A tyrosine, flanked by polar and basic side chains, sits in the middle of the site on this target, a TetR/AcrR family transcriptional regulator C-terminal domain-containing protein from Nocardioides. The binder is a 63-residue, two-helix miniprotein. All structures and binding effects here are model predictions, and experiments might show otherwise.

Target sequence: MAAVRHRRGDVVAKAVEVLDTYGLADLTMRRLASELDVRPSALYHHFTNKQYLLAAVADELLERSLKPVEDGPWDARLTAAATGLRESLLAWRDGAELVATVHAFGLGAEKVDDHVAVTLEDSGLNEALRRVVTRTVLHYVFGHATAEQTHLQAASAGALESGDDMSWGAGQEFTAGLALVVDGVRARVSTLA

Starting binder: MSEERKQKIIEALMKEQQEYFEAYEALEKQPDADEEILEEMEEGMDEMDELEDKILAYLFSSS

Modelled complex:
Amino acid sequence: MAAVRHRRGDVVAKAVEVLDTYGLADLTMRRLASELDVRPSALYHHFTNKQYLLAAVADELLERSLKPVEDGPWDARLTAAATGLRESLLAWRDGAELVATVHAFGLGAEKVDDHVAVTLEDSGLNEALRRVVTRTVLHYVFGHATAEQTHLQAASAGALESGDDMSWGAGQEFTAGLALVVDGVRARVSTLA
Amino acid sequence: MSEERKQKIIEALMKEQQEYFEAYEALEKQPDADEEILEEMEEGMDEMDELEDKILAYLFSSS
């Protein structure tokens, strides 16, 4: 099968299709090789292991779905950045789990750090505090989005009783929790002035 | 566990996966390569990926 070759970008694109169609658990090197009609060895030429593949997939999801934040006051921009990140993660099947995991391992998805951190450049916070706020916001977004997708998966599989209140506007709960975090940051900025 | 120690464990795992793949390539290039052995080595690659998933989950699950 040496006659069939795929570029790295083609492999990543197919992996995104497998992820969004079948889910993260079905995204393996063997399954991906089958989808591309190649032997698994062809994929290992591009990616030393599955984790490097998953990191590339996470980066691709963000590239496709994470939009720049519009101009505005730093706190409105922080809110918009976190909200937009949540929407980006939820746009893909198992996207929150994939991106959060890859980011936690230090393998990729570092774009999310800058996406949040740049909103704080006009806040008056020093660099150390900006890093803490960035991490706090990211942990909140990842934790909330992952929990949302896990609950939706459980409901789809019939693991939850009909009428469970996770449909209580998970987005409204996210927004309320984010407001608490942003209020805390705003209060801290006020004490520095 | 220190982040430095976690990184060393990850690097050791990556090195072993690379060496395993190089051995696979050496065997695959033989004109009379045994397809059953190659398929078994491909299963080994999957098993190494699955084990790595578990190890990474362990390394990053504790606070």

That tyrosine is the target's Y44. Binder helix 1 meets it with F21, and helix 2 with M45 and D49, before running on to the target's F105. Substitutions always refer to the binder, and each step is compared with the incumbent, the best design so far.

When Y24L/M45F is applied, contact with the target should weaken. Y24 rests against the target's S41 and M45 against its Y44. The variant cannot be placed reliably, so the responsible substitution is unclear.

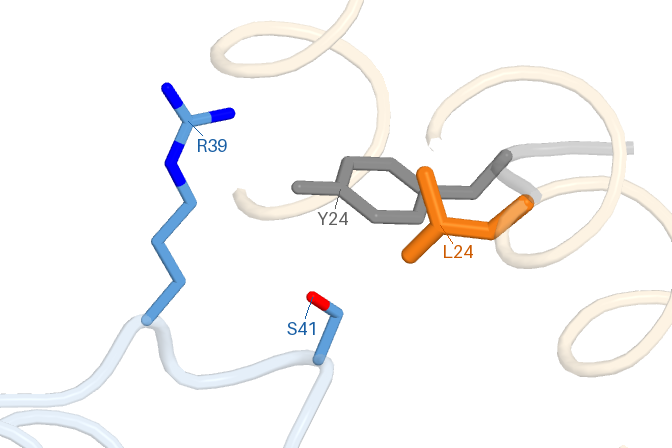
Y24L near target R39 and S41, with the old side chain gray, the new one orange and target residues blue. Only one of the repeated predictions is pictured each time, with dashes for its possible hydrogen bonds; the discussion ignores those that don't recur across predictions.

Carrying M14E/D49N/L56R, the binder is predicted to be impaired relative to the incumbent, and its position is uncertain. M14 and L56 give up hydrophobic contacts with the target's Y52 and F105, respectively, for charged side chains. D49 hydrogen-bonds to target Y44 and the backbone of K50, a job a neutral amide may do less well.

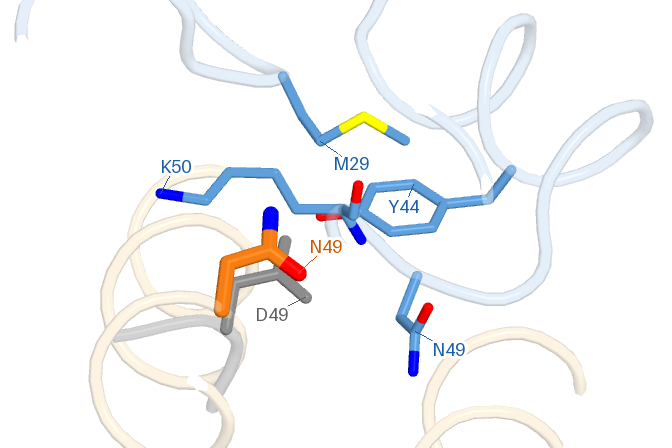
D49N laid onto the earlier pose, near target Y44, N49 and K50.

If D49R/F60V goes ahead, the incumbent is expected to remain the better binder. No dependable pose emerges. Arginine puts a positive charge beside the target's K50, and valine may be too short to replace F60 against target A104 and F105.

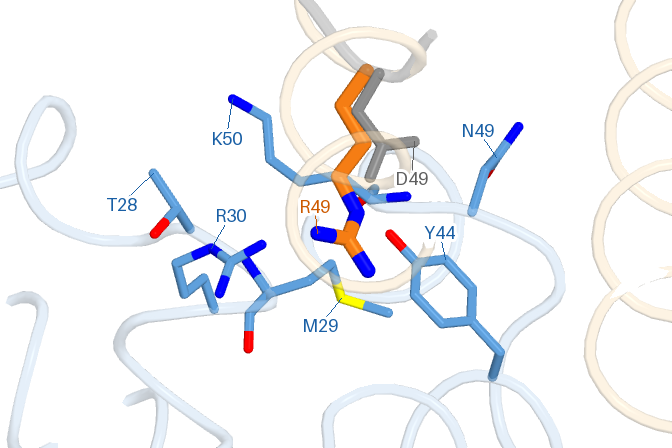
D49R laid onto the earlier pose, near target R30, Y44 and K50.

With E28R/E39A/L56K, predicted binding weakens and the placement is unresolved. E28 only grazes the target's S41 and E39 has no consistent partner, whereas L56 lies against target Q51 and F105. Charging that hydrophobic contact is a plausible cause, though not an isolated one.

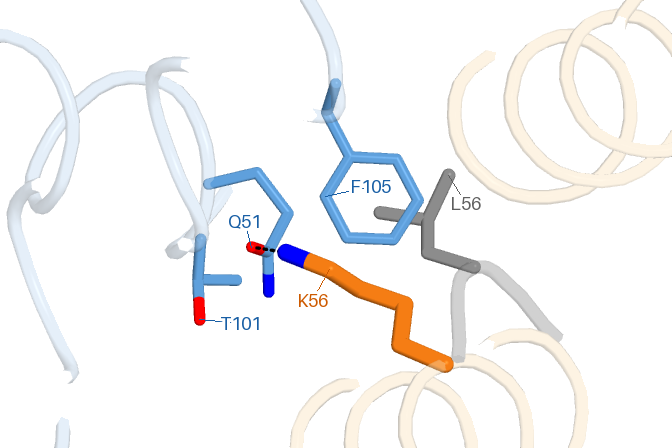
L56K near target Q51, T101 and F105.

E42D/E52L/D53E makes predicted binding stronger and becomes the incumbent. D42 trades a salt bridge with the target's R39 for contact with its P40. L52 stays against target Q51 but cannot hydrogen-bond to its N49, and E53 loses the old bonds to target K50 and Q51. These mostly lost contacts do not explain the gain.

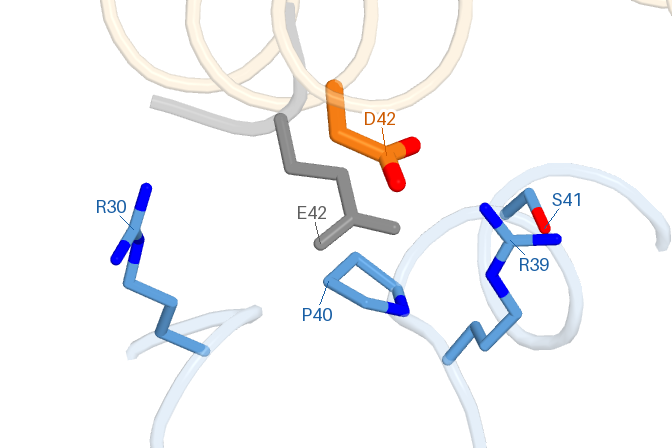
E42D near target R39, P40 and S41.

When M14E/F21V/E43Y is applied, contact with the target should strengthen, and all three carry forward. E14 hydrogen-bonds to the target's Y52, V21 keeps touching its Y44, and Y43 lies against its R30, which the glutamate only brushed. The smaller valine may let the helices settle closer, since M45 now reaches target P40 and S41. M14E, part of an earlier losing set, is evidently tolerated here.

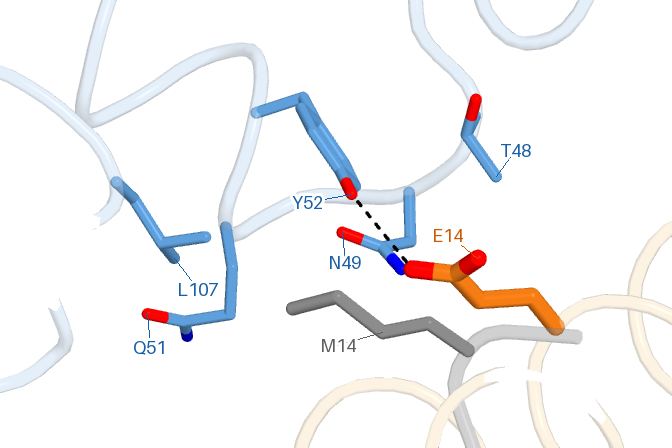
M14E near target T48, N49 and Y52.

Carrying D42E/M45L, the binder is predicted to improve on the incumbent and replaces it. The longer acid at 42 restores the salt bridge to the target's R39 while touching its R30 and P40. L45 confines itself to target Y44. Y43 and D46 both gain contact with target R30, so a better fit around the arginines may contribute.

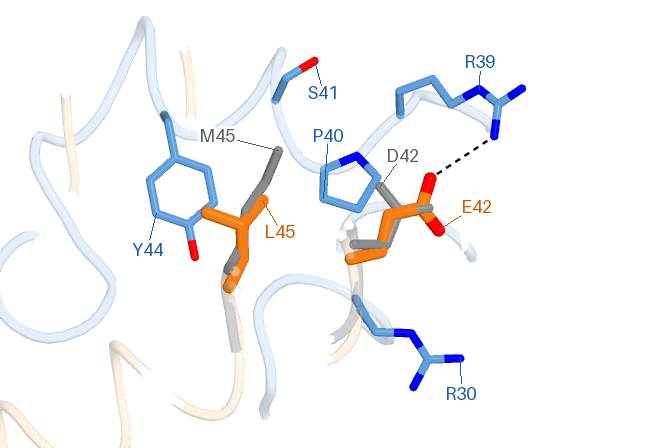
D42E/M45L near target R30, R39, P40 and Y44.

If Q17I/F60Y goes ahead, the incumbent is expected to be outperformed, so both are kept. Q17 has by now drifted to the fringe of the target's Y44 and N49, and isoleucine sits against both. Y60 preserves the aromatic contact with target F105. Added hydrophobic cover for the central tyrosine is the likelier explanation.

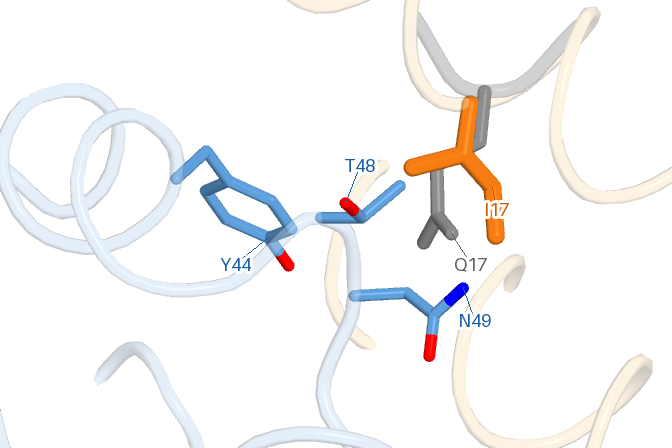
Q17I near target Y44, T48 and N49.

With V21L/D46F/D49A, predicted binding weakens sharply, leaving no trustworthy pose. D46 hydrogen-bonds to the backbone of the target's R30, and D49 to its Y44 and K50 backbone. Neither replacement side chain can make those bonds, and leucine at 21 may also crowd target Y44.

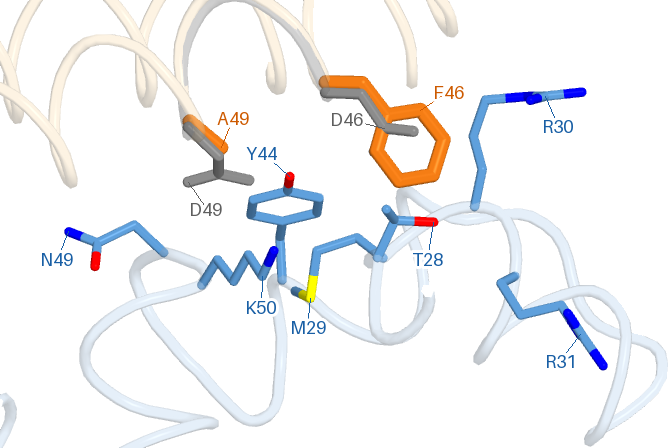
D46F/D49A laid onto the earlier pose, near target R30, Y44 and K50.

E25L/L45F makes predicted binding much weaker. L25 gives up the hydrogen bond to the target's H45. F45 reaches target P40 as well as Y44, but I17 and D49 lose close contact with that tyrosine. As in the set containing M45F, the ring may be too bulky for this spot.

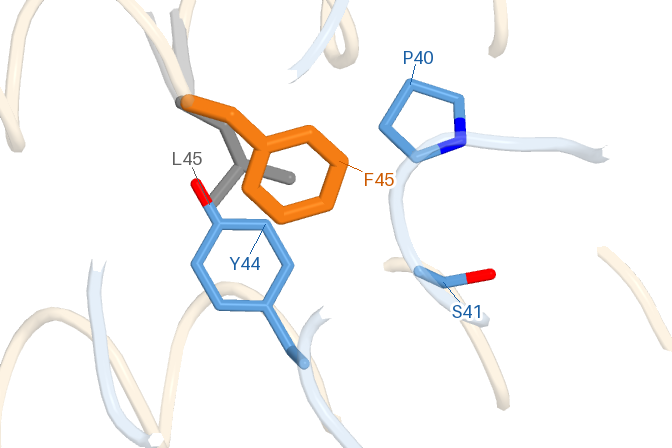
L45F near target P40, S41 and Y44.

When E35D/D46Q/L56M is applied, contact with the target should weaken. D35 retains the salt bridge to the target's R39, and M56 adds target L107 to its neighbors. Q46 still touches target R30 but loses the backbone hydrogen bond and the complementary charge, which may outweigh the extra contact.

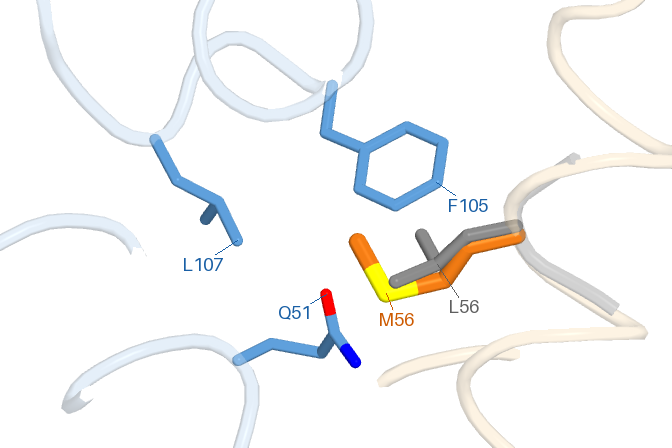
L56M near target Q51, F105 and L107.

Carrying E42Q/L45R/E53Q, the binder is predicted to be severely impaired, with no reliable placement. Glutamine cannot replace E42's salt bridge to the target's R39, and arginine puts a charge where leucine covers target Y44. Together with neutralizing E53, beside target Q51, this probably leaves the binder less suited to a basic surface.

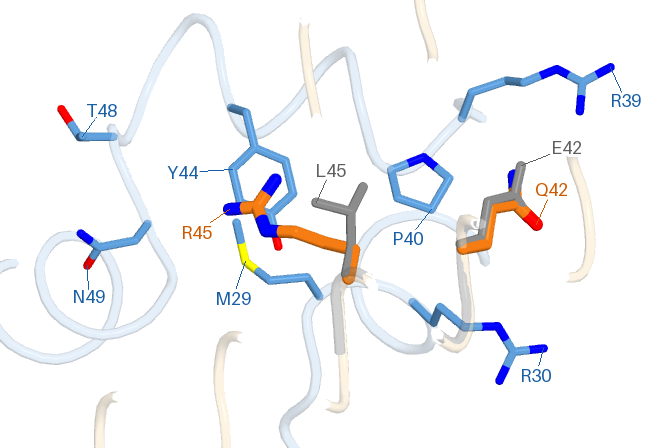
E42Q/L45R laid onto the earlier pose, near target R30, R39 and Y44.

If D46W/D49Q goes ahead, the incumbent is expected to remain by far the better binder. Again both backbone-binding aspartates are gone and the pose is uncertain. Larger, neutral side chains seem poor stand-ins for short carboxylates beside the target's R30 and K50.

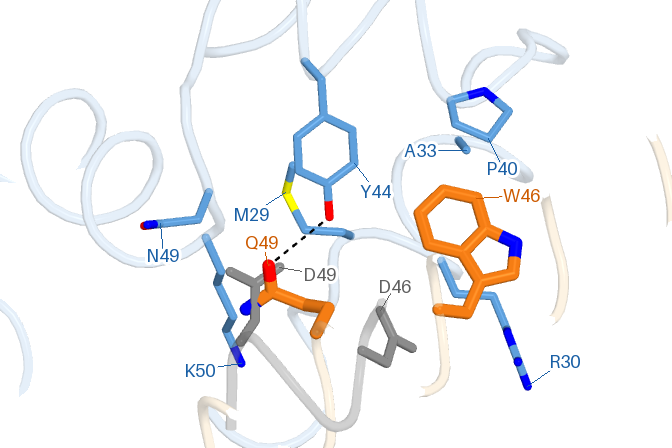
D46W/D49Q near target R30, Y44 and K50.

With E42M/E53N, predicted binding weakens greatly. M42 still lies against the target's R30 and P40 but forms no salt bridge with its R39, while N53 gains a hydrogen bond to target Q51. Since D42 also lacked that bridge in an improved design, the loss of negative charge may matter more than the bond itself.

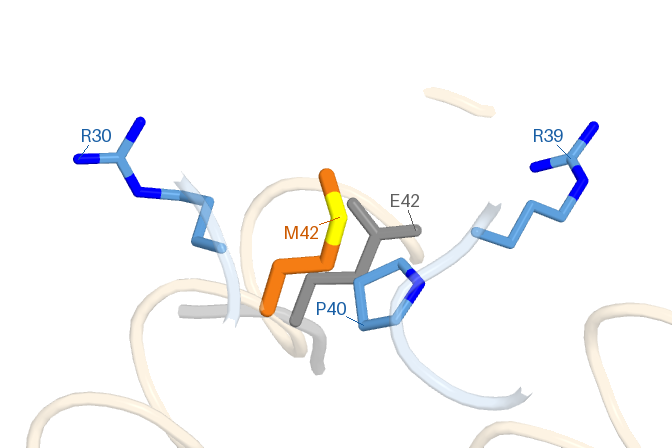
E42M near target R30, R39 and P40.

P31A/E53G makes predicted binding essentially no different, and the incumbent stays. Position 31, in the binder's loop, has no regular target contact either way. Glycine gives up most of E53's contact with the target's Q51 at no evident cost, which suggests that position 42 is the more sensitive one in the preceding pair.

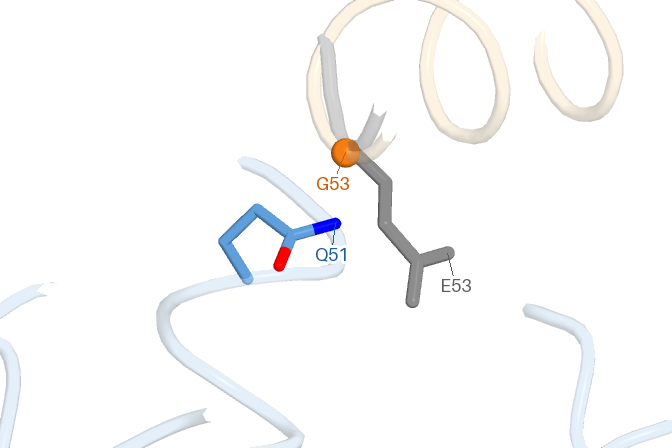
E53G near target Q51.

When E25Y/L56K is applied, contact with the target should weaken substantially. Y25 swaps the glutamate's hydrogen bond to the target's H45 for backbone hydrogen bonding around its S41 and H45. K56 keeps target F105 but loses Q51. New polar bonds from E28 and E53 apparently fail to compensate, as I17 slips off target Y44 and L52 off target N49.

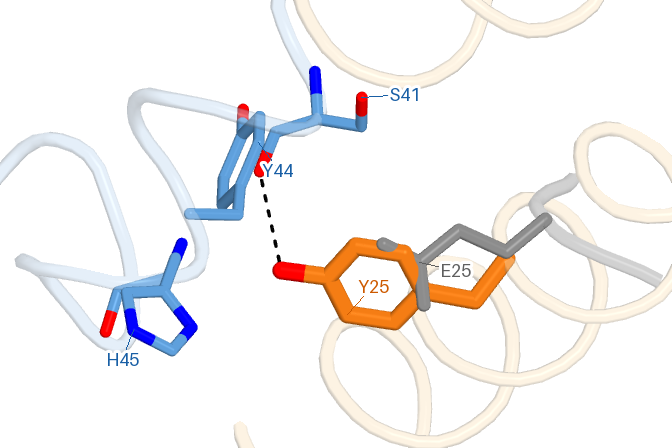
E25Y near target S41, Y44 and H45.

Carrying Y24S/S61L, the binder is predicted to improve on the incumbent and takes its place. Serine gives up Y24's contact with the target's S41, which E28 now hydrogen-bonds. L61 brings a previously idle position onto target F105, extending the hydrophobic end of helix 2. L38 also meets target R39, and E50 forms a salt bridge with target K50.

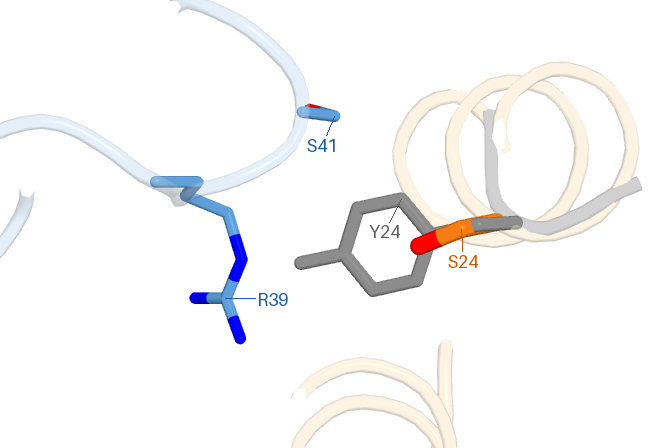
Y24S near target R39 and S41.

If K6R/S24Y goes ahead, the incumbent is expected to stay the better binder. Position 6 makes no lasting target contact with either residue. Y24 regains the target's S41, but the new L38 and E50 contacts disappear, as does a hydrogen bond from E14 to target N49. This suggests that the small serine helps in its own right, although K6R accompanies the test.

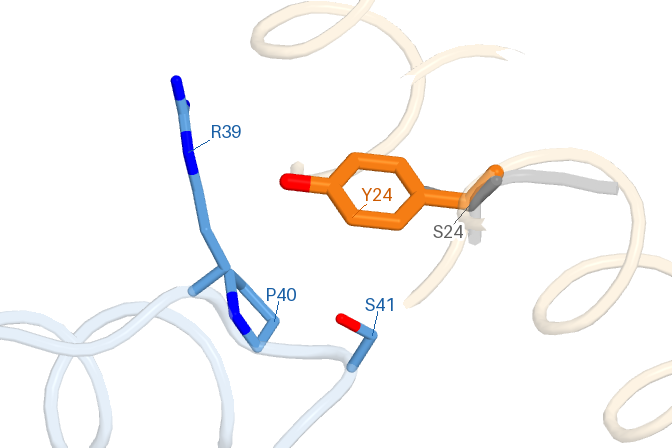
S24Y near target R39, P40 and S41.

The best design overall is the one produced by Y24S/S61L. It has a confidently modelled interface and is predicted to bind far better than the start.

Final binder: MSEERKQKIIEALEKEIQEYVEASEALEKQPDADEEILEEMEYGLDEMDELLEKILAYLYLSS

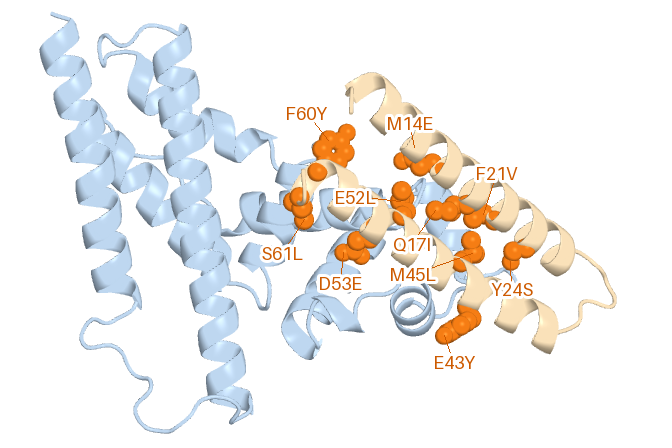
The final complex, with the target pale blue, the binder pale orange and side chains that differ from the start as orange spheres.

The predictions favor modest aliphatic side chains around the target's Y44, supplied by binder I17, V21 and L45, with acids on either side. D46 and D49 engage the backbone at target R30 and K50, and every set that replaces either does worse. E35 and E42 pair with target R39, E50 with target K50, and E25 with target H45, while Y43 covers target R30. Toward the end of helix 2, the predictions favor L52 and L56 against target Q51, and L56, Y60 and L61 against target F105. Serine appears preferable to tyrosine at binder position 24, and position 53 tolerates even glycine.

The changes to avoid are phenylalanine or arginine at 45, positive charge at 49 or 56, and loss of the acids at 25, 42, 46 and 49. Because substitutions always come in sets, these preferences are inferences from recurring patterns.